Engineer: The target is a thermonuclease family protein from Sphingomonadaceae.

Target sequence: MSSCHAIDGDTLRCGEERIRLVGIDAPELPGHCRPGRMCAPGDPYAATSGLSDMVRSTMPIQRYGVDKYGRTIAALEGTQGDLSCAQLRDGNAIYKPQWDDRLHVARTCPGAMKV

Starting binder sequence: MTQDDVVKEFLQVALNLTPEQFSEYIRNYKREHGKEEIAKKRDGLIEVFSLRFGKENLEEFKKIL

The predicted pose of the binder on its target:
Amino acid sequence: MSSCHAIDGDTLRCGEERIRLVGIDAPELPGHCRPGRMCAPGDPYAATSGLSDMVRSTMPIQRYGVDKYGRTIAALEGTQGDLSCAQLRDGNAIYKPQWDDRLHVARTCPGAMKV
Amino acid sequence: MTQDDVVKEFLQVALNLTPEQFSEYIRNYKREHGKEEIAKKRDGLIEVFSLRFGKENLEEFKKIL
């Protein structure tokens, strides 16, 4: 997967494709936390910057499906390993088991599963 | 219900509990749903416990299934 840049702490744009990182929820940018939703705590700008710093020019990808917003749900391998795992370790996201397709996060980095 | 589905369901519960609290939750689940329901979910429940809590108390946990 090439030509990626972080949109927020759990979403990237790679050419024409939007990638939603599997199994995690990052803090929303201002005005993007929908009413009635339990949005992840933390600094959305730090989460976005942290993700951006780990993007490589070409990243291995595993795709799991497409969500109702047209985003590809996937795992990506960045400079610090799996991007979902790295965001959890850095405190830039929380673990969401219901969003963890094929238990990718749980089986890759069980020690990073924090809510 | 697949093993992945079982793990997703019970991992959500286990993430907020100690090993002892999770074991009690499973005892209550067994009481409410019966032995056959637990037997169907056995492999998933073992995986949940292993992923969340590791191996240390796993054999004791298996005894309540």
């Amino acid at each position: 997967m090439s030509s990626c840049h972080a949109i927020d702490g759990d979403t990237l744009r790679c050419g024409e494709e939007r990638i939603r990182l599997v199994g995690i929820d990052a803090p929303e940018l201002p005005g993007h936390c929908r009413p009635g939703r339990m949005c992840a705590p933390g600094d959305p700008y730090a989460a976005t910057s942290g993700l951006s710093d780990m993007v490589r020019s070409t990243m291995p990808i595993q795709r799991y499906g497409v969500d109702k917003y047209g985003r590809t749900i996937a795992a990506l391998e960045g400079t610090q390993g799996d991007l979902s795992c790295a965001q959890l370790r850095d405190g830039n996201a929380i673990y969401k088991p219901q969003w963890d397709d094929r238990l990718h996060v749980a089986r890759t980095c069980p020690g990073a599963m924090k809510v | 219900m697949t093993q992945d589905d079982v793990v997703k369901e019970f991992l959500q519960v286990a993430l907020n509990l100690t090993p002892e609290q999770f074991s009690e939750y499973i005892r209550n689940y067994k009481r409410e749903h019966g032995k056959e329901e637990i037997a169907k979910k056995r492999d998933g429940l073992i995986e949940v416990f292993s992923l969340r809590f590791g191996k240390e108390n796993l054999e004791e946990f298996k005894k309540i299934l």

Analyst: Every structure and outcome here comes from computation, not from measurement.

Engineer: The first round changes the binder's aspartate 4 to tryptophan, valine 7 to threonine, lysine 8 to phenylalanine and glutamine 12 to isoleucine. Would that make it better?

Analyst: Probably not; it looks far worse. All four sit in helix 1. In the starting design, Asp4 forms salt bridges with the target's Arg102 and Arg107, and joins Val7 and Lys8 against its Leu103, while Gln12 rests on its Pro97. The variant has no reliable pose, and no single substitution can be blamed.

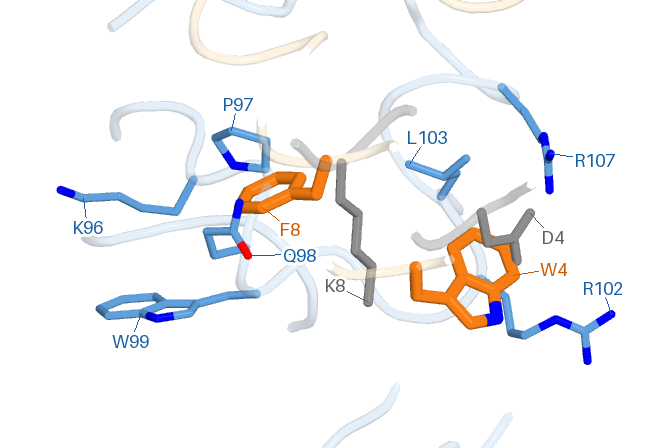
Lysine 8 to phenylalanine and aspartate 4 to tryptophan, overlaid on the earlier pose near target Pro97, Arg102, Leu103 and Arg107, with old side chains gray, new ones orange and target residues blue. The close-ups each come from a single predicted structure, whose polar contacts are dashed; the text counts only contacts that most of the models share.

Engineer: Is aspartate 4 to glutamate, alone, bad news for binding?

Analyst: No, it is predicted to be good news, and this becomes the running best. Glu4 gives up both salt bridges and approaches the target's like-charged Asp101, but stays against Leu103 and hydrogen-bonds to the backbone of Arg102. The binder's Lys8 also gains contact with the target's Gln98. The longer side chain may allow a fit that outweighs the less favorable charges.

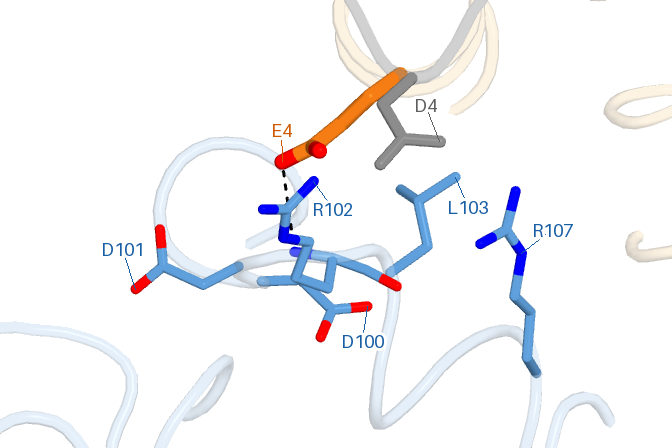
Aspartate 4 to glutamate, with target Asp101, Arg102, Leu103 and Arg107.

Engineer: Does lysine 8 to glutamate bind more poorly than the running best?

Analyst: Yes, far more poorly in the prediction. Lys8 lies against the target's Gln98 and makes a backbone hydrogen bond with it, whereas the variant finds no convincing placement. A negative charge may be unwelcome near the target's Asp100 and Asp101.

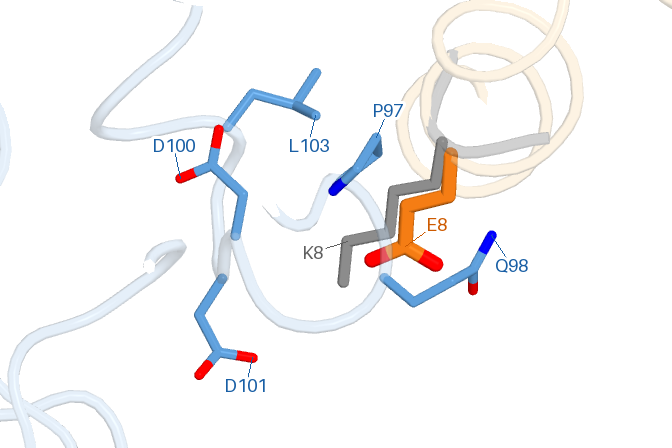
Lysine 8 to glutamate, overlaid on the earlier pose near target Gln98, Asp100 and Asp101.

Engineer: How would you categorise glutamate 47 to aspartate?

Analyst: Affinity-reducing, as modelled. From helix 3, Glu47 forms a salt bridge with the target's Arg107, while Asp47 keeps no lasting contact. The charge is the same, so the likely problem is reach: aspartate is one carbon shorter.

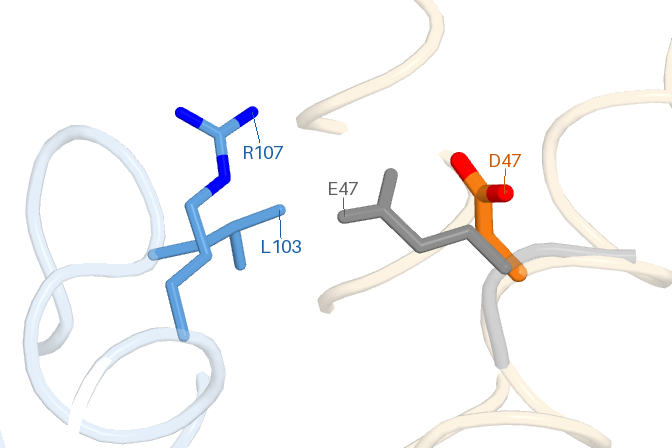
Glutamate 47 to aspartate, with target Leu103 and Arg107.

Engineer: Do valine 7 to tyrosine, leucine 11 to arginine, glutamine 12 to asparagine and glutamate 47 to glutamine together disrupt association?

Analyst: Yes, severe disruption is predicted. In the running best, these residues meet the target at Leu103, at Tyr95 and Met113, at Pro97, and at Arg107, respectively. The variant has no dependable pose. Putting arginine on a hydrophobic patch and neutralising a salt-bridge partner could both hurt, but their effects cannot be separated.

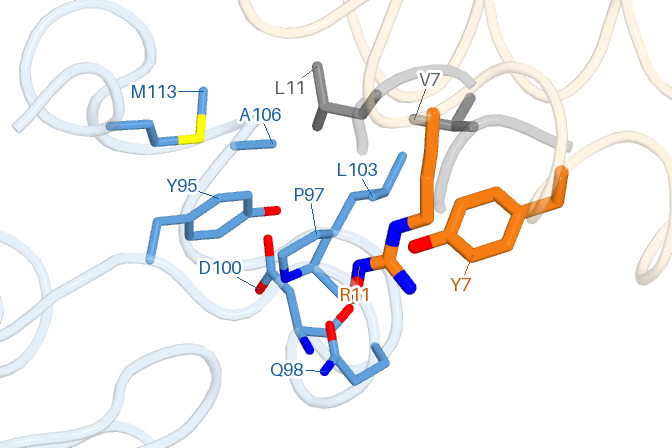
Leucine 11 to arginine and valine 7 to tyrosine, with target Tyr95, Leu103 and Met113.

Engineer: Should leucine 15 to glutamate go into affinity maturation?

Analyst: No; it seems to undermine predicted binding badly. Leu15, in helix 1, covers the target's Tyr95, Pro97, Met113 and Val115, and with glutamate no clear binding arrangement emerges. That largely nonpolar surface probably cannot repay the cost of stripping water from a carboxylate.

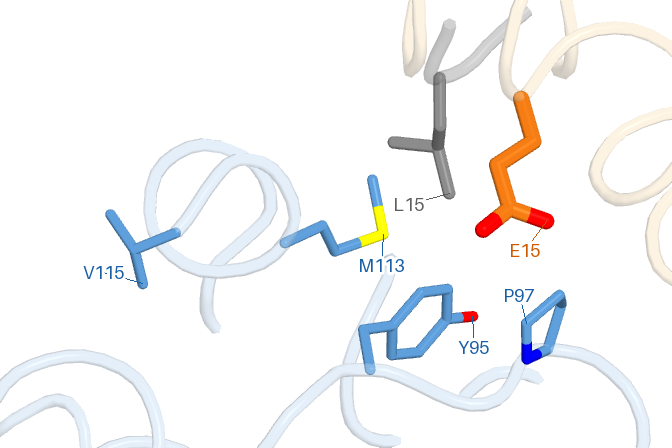
Leucine 15 to glutamate, with target Tyr95, Pro97, Met113 and Val115.

Engineer: Would leucine 51 to methionine improve the binder?

Analyst: Probably not; it looks much worse. Leu51, in helix 3, sits against the target's Ala106 and Arg107. Met51 keeps both and also reaches Leu103, so the contacts do not explain the drop. Touching more of the target does not guarantee a better fit.

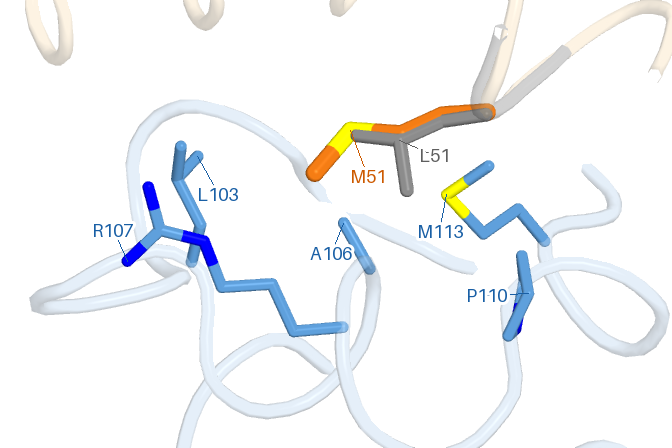
Leucine 51 to methionine, with target Leu103, Ala106 and Arg107.

Engineer: Take lysine 8 to threonine, glutamate 9 to threonine, leucine 15 to tryptophan and asparagine 16 to phenylalanine. Is that bad news for binding?

Analyst: Yes, very bad news in the prediction. Lys8 engages the target's Gln98 and Leu15 its hydrophobic patch, while Glu9 only grazes Gln98 and Asn16 only grazes Val115. The variant cannot be placed with confidence. The large rings may crowd the patch, though losing Lys8 could matter as much.

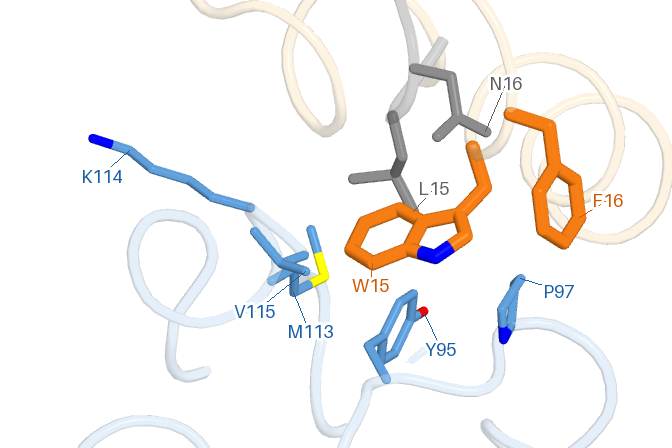
Leucine 15 to tryptophan and asparagine 16 to phenylalanine, with target Tyr95, Pro97, Met113 and Val115.

Engineer: With lysine 8 to alanine, leucine 15 to isoleucine, asparagine 16 to valine and glutamate 47 to alanine, is binding weaker than in the running best?

Analyst: Yes, it is expected to be far weaker, and the pose is uncertain. The alanines remove side chains that meet the target's Gln98 and Arg107. Isoleucine and valine branch close to the backbone, which may suit helix 1 poorly beside the hydrophobic patch. Any of these could contribute.

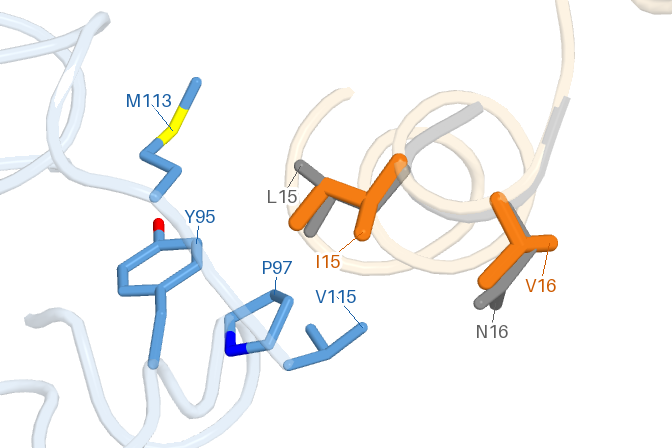
Leucine 15 to isoleucine and asparagine 16 to valine, overlaid on the earlier pose near target Tyr95, Pro97, Met113 and Val115.

Engineer: How would you categorise alanine 14 to serine, proline 19 to lysine, lysine 35 to proline and arginine 52 to methionine, together?

Analyst: Affinity-enhancing, as computed, and all four carry forward. In helix 3, Arg52 only brushes the target's Met113, whereas Met52 settles against Met113 and Lys114. Ser14, in helix 1, newly skims Lys114. Positions 19 and 35, in helices 2 and 3, have no steady target contact before or after.

Elsewhere, the binder's Leu17 gains a backbone hydrogen bond with Lys114, its Lys8 and Leu11 gain the target's Pro97, and its Leu15 loses Val115. A nonpolar methionine plausibly suits this spot better than a positive charge beside a lysine, but no substitution can take the credit alone.

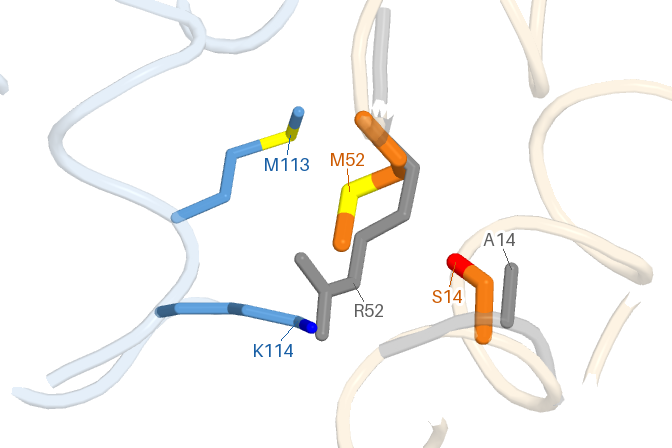
Arginine 52 to methionine and alanine 14 to serine, with target Met113 and Lys114.

Engineer: Does leucine 51 to isoleucine disrupt association?

Analyst: Yes, association is predicted to weaken. Leu51 now rests on the target's Ala106 and Pro110, while Ile51 makes only glancing contact with those and Met113. The binder's Leu11 and Met52 also lose their packing on Met113. With methionine faring poorly too, this site seems to need leucine's shape as well as its hydrophobicity.

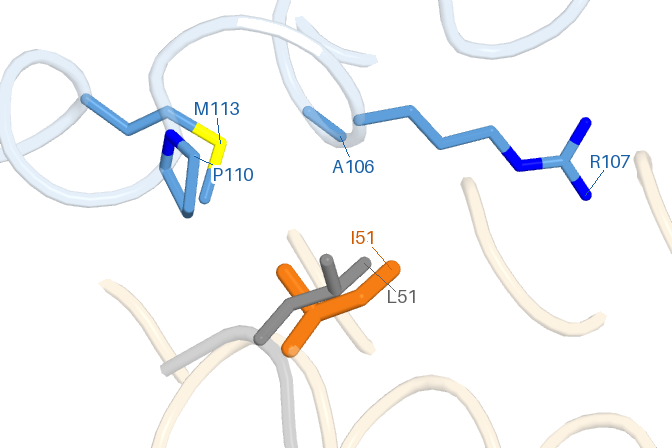
Leucine 51 to isoleucine, with target Ala106, Pro110 and Met113.

Engineer: Should glutamate 9 to arginine, glutamine 12 to aspartate, leucine 17 to phenylalanine and glutamate 47 to lysine go into affinity maturation as a set?

Analyst: No; predicted binding falls sharply, with no trustworthy pose. In the running best, Glu9 skims the target's Gln98, Gln12 lies on Pro97, the loop residue Leu17 makes its backbone bond with Lys114, and Glu47 pairs with Arg107. Lysine at 47 could turn that attraction into repulsion, though this round does not isolate it.

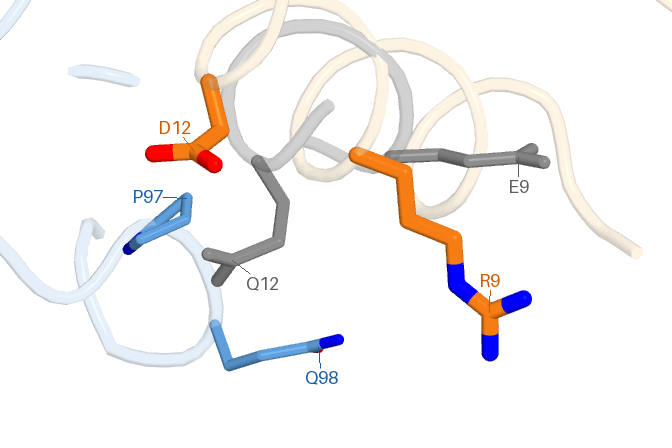
Glutamate 9 to arginine and glutamine 12 to aspartate, with target Pro97 and Gln98.

Engineer: Would valine 48 to alanine make the binder better?

Analyst: Probably, yes, and it becomes the running best. Neither residue at this helix 3 position holds a contact with the target. However, the binder's Ser14 gains a backbone hydrogen bond with the target's Lys114, and its Leu51 shifts from Pro110 to Arg107. The effect appears indirect: a smaller, helix-friendly side chain may let the helices settle differently.

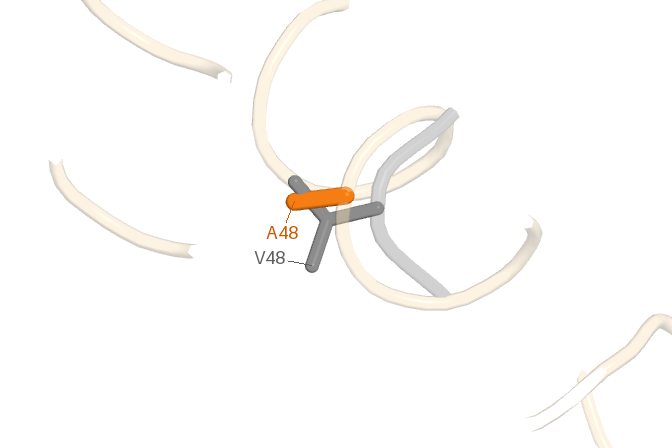
Valine 48 to alanine, with no target residue near enough to draw.

Engineer: Are glutamate 9 to tyrosine, glutamine 12 to glutamate, glutamate 47 to arginine and leucine 51 to phenylalanine collectively bad news?

Analyst: Yes, the predicted loss is large, and no credible pose remains. The first two alter residues facing the target's Gln98 and Pro97. Arg47 would confront the target's Arg107 with a like charge, and Phe51 may be too bulky where leucine fits against Ala106 and Arg107. These are suspects only.

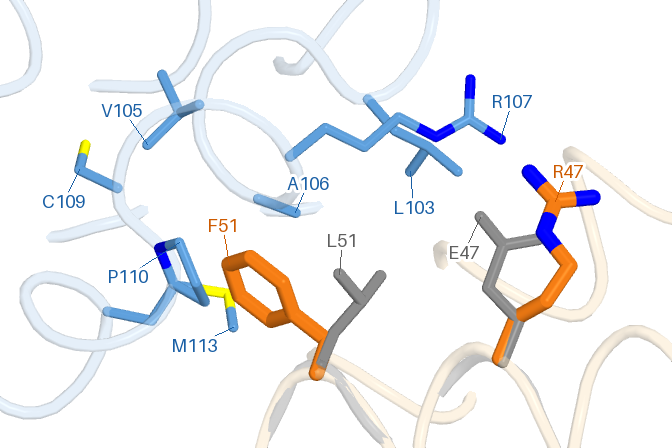
Leucine 51 to phenylalanine and glutamate 47 to arginine, overlaid on the earlier pose near target Ala106, Arg107 and Pro110.

Engineer: Does a variant with glutamate 4 to aspartate, leucine 11 to isoleucine, leucine 15 to glutamine and glutamate 47 to isoleucine bind more poorly than the running best?

Analyst: Yes, much more poorly, as modelled. Asp4 trades the hydrogen bond to the target's Arg102 backbone for a salt bridge with Arg107, which Ile47 no longer engages. Ile11 keeps leucine's partners, the target's Tyr95, Pro97 and Met113. Gln15 stays on Pro97 but replaces packing on Tyr95 with a hydrogen bond to its backbone.

The binder also loses Ser14's bond with Lys114 and Leu51's contact with Arg107. The new polar interactions apparently do not make up for the combined losses.

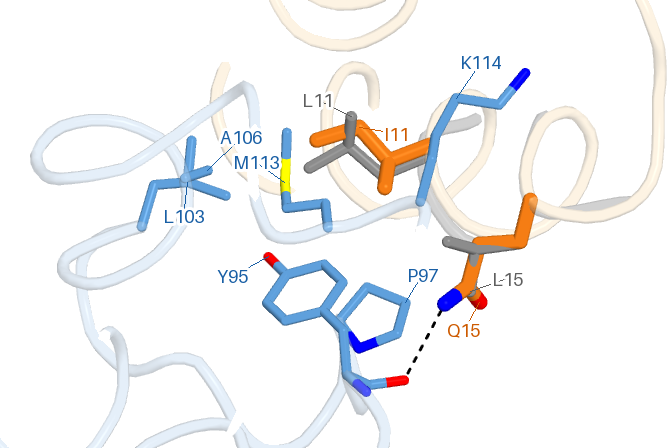
Leucine 11 to isoleucine and leucine 15 to glutamine, with target Tyr95, Pro97 and Met113.

Engineer: How would you categorise glutamine 3 to glutamate?

Analyst: Affinity-neutral in the prediction, so the running best keeps Gln3. Neither side chain at this early helix 1 position makes steady contact with the target, which probably explains why the added charge matters so little.

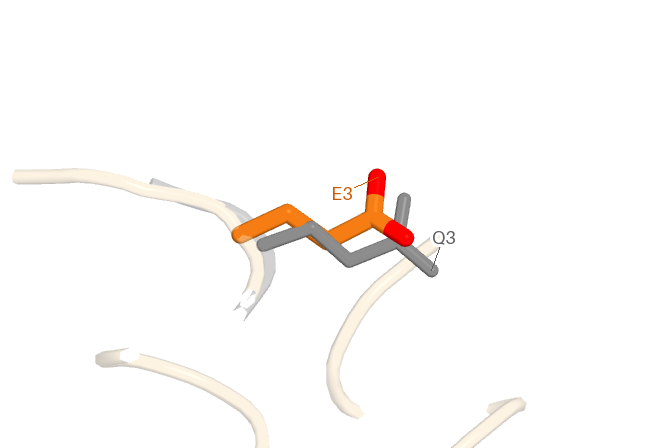
Glutamine 3 to glutamate, with no target residue within drawing range.

Engineer: Does leucine 11 to methionine disrupt association?

Analyst: Yes, the modelled association is weaker. Met11 keeps the target's Tyr95 and Pro97 but exchanges Met113 for Ala106. The flexible, unbranched chain may fill this hydrophobic site less snugly than leucine.

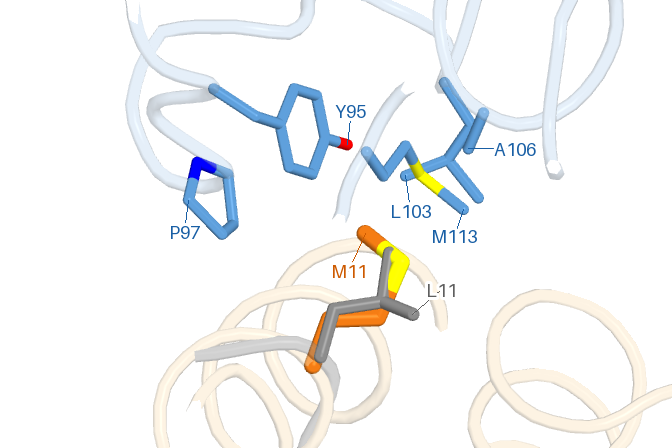
Leucine 11 to methionine, with target Tyr95, Pro97, Ala106 and Met113.

Engineer: Which design is best overall?

Analyst: The one from round 13, with a confidently predicted interface and a far better computed standing than the start. It carries aspartate 4 to glutamate, alanine 14 to serine, proline 19 to lysine, lysine 35 to proline, valine 48 to alanine and arginine 52 to methionine.

Final binder sequence: MTQEDVVKEFLQVSLNLTKEQFSEYIRNYKREHGPEEIAKKRDGLIEAFSLMFGKENLEEFKKIL

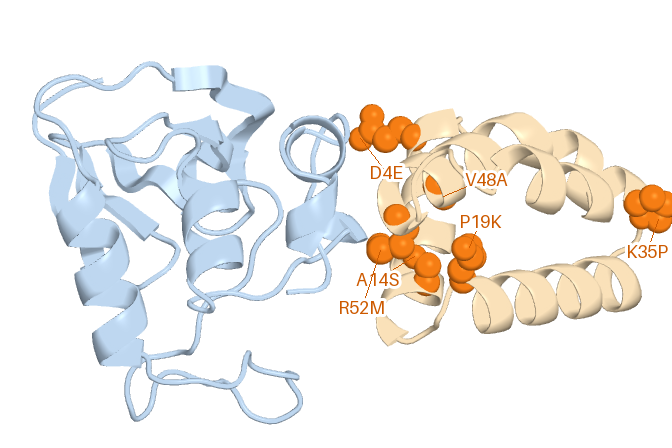
The whole final complex, with the target pale blue, the binder pale orange and side chains that differ from the start as orange spheres.

Engineer: What does this target want from a binder?

Analyst: The predictions favor leucines at binder positions 11 and 15, covering the target's Tyr95 and Pro97, with Leu11 also reaching Met113. They favor a third leucine at 51, against the target's Ala106 and Arg107. Around these, they prefer glutamate to aspartate at both 4 and 47, long enough to reach the target's Arg102 backbone and Arg107, respectively. Lysine at 8 suits the target's Gln98, and a small alanine at 48 seems to help indirectly.

The binder's Val7 and Gln12 pack against the target's Leu103 and Pro97, while its Ser14, Leu17 and Met52 gather around the target's Lys114, but none of these is tested alone.

The predictions argue against a negative charge at binder positions 8 or 15, against shortening Glu47, and probably against removing or reversing its charge. They also discourage seemingly mild swaps of the leucines: methionine at 11 or 51, or isoleucine at 51.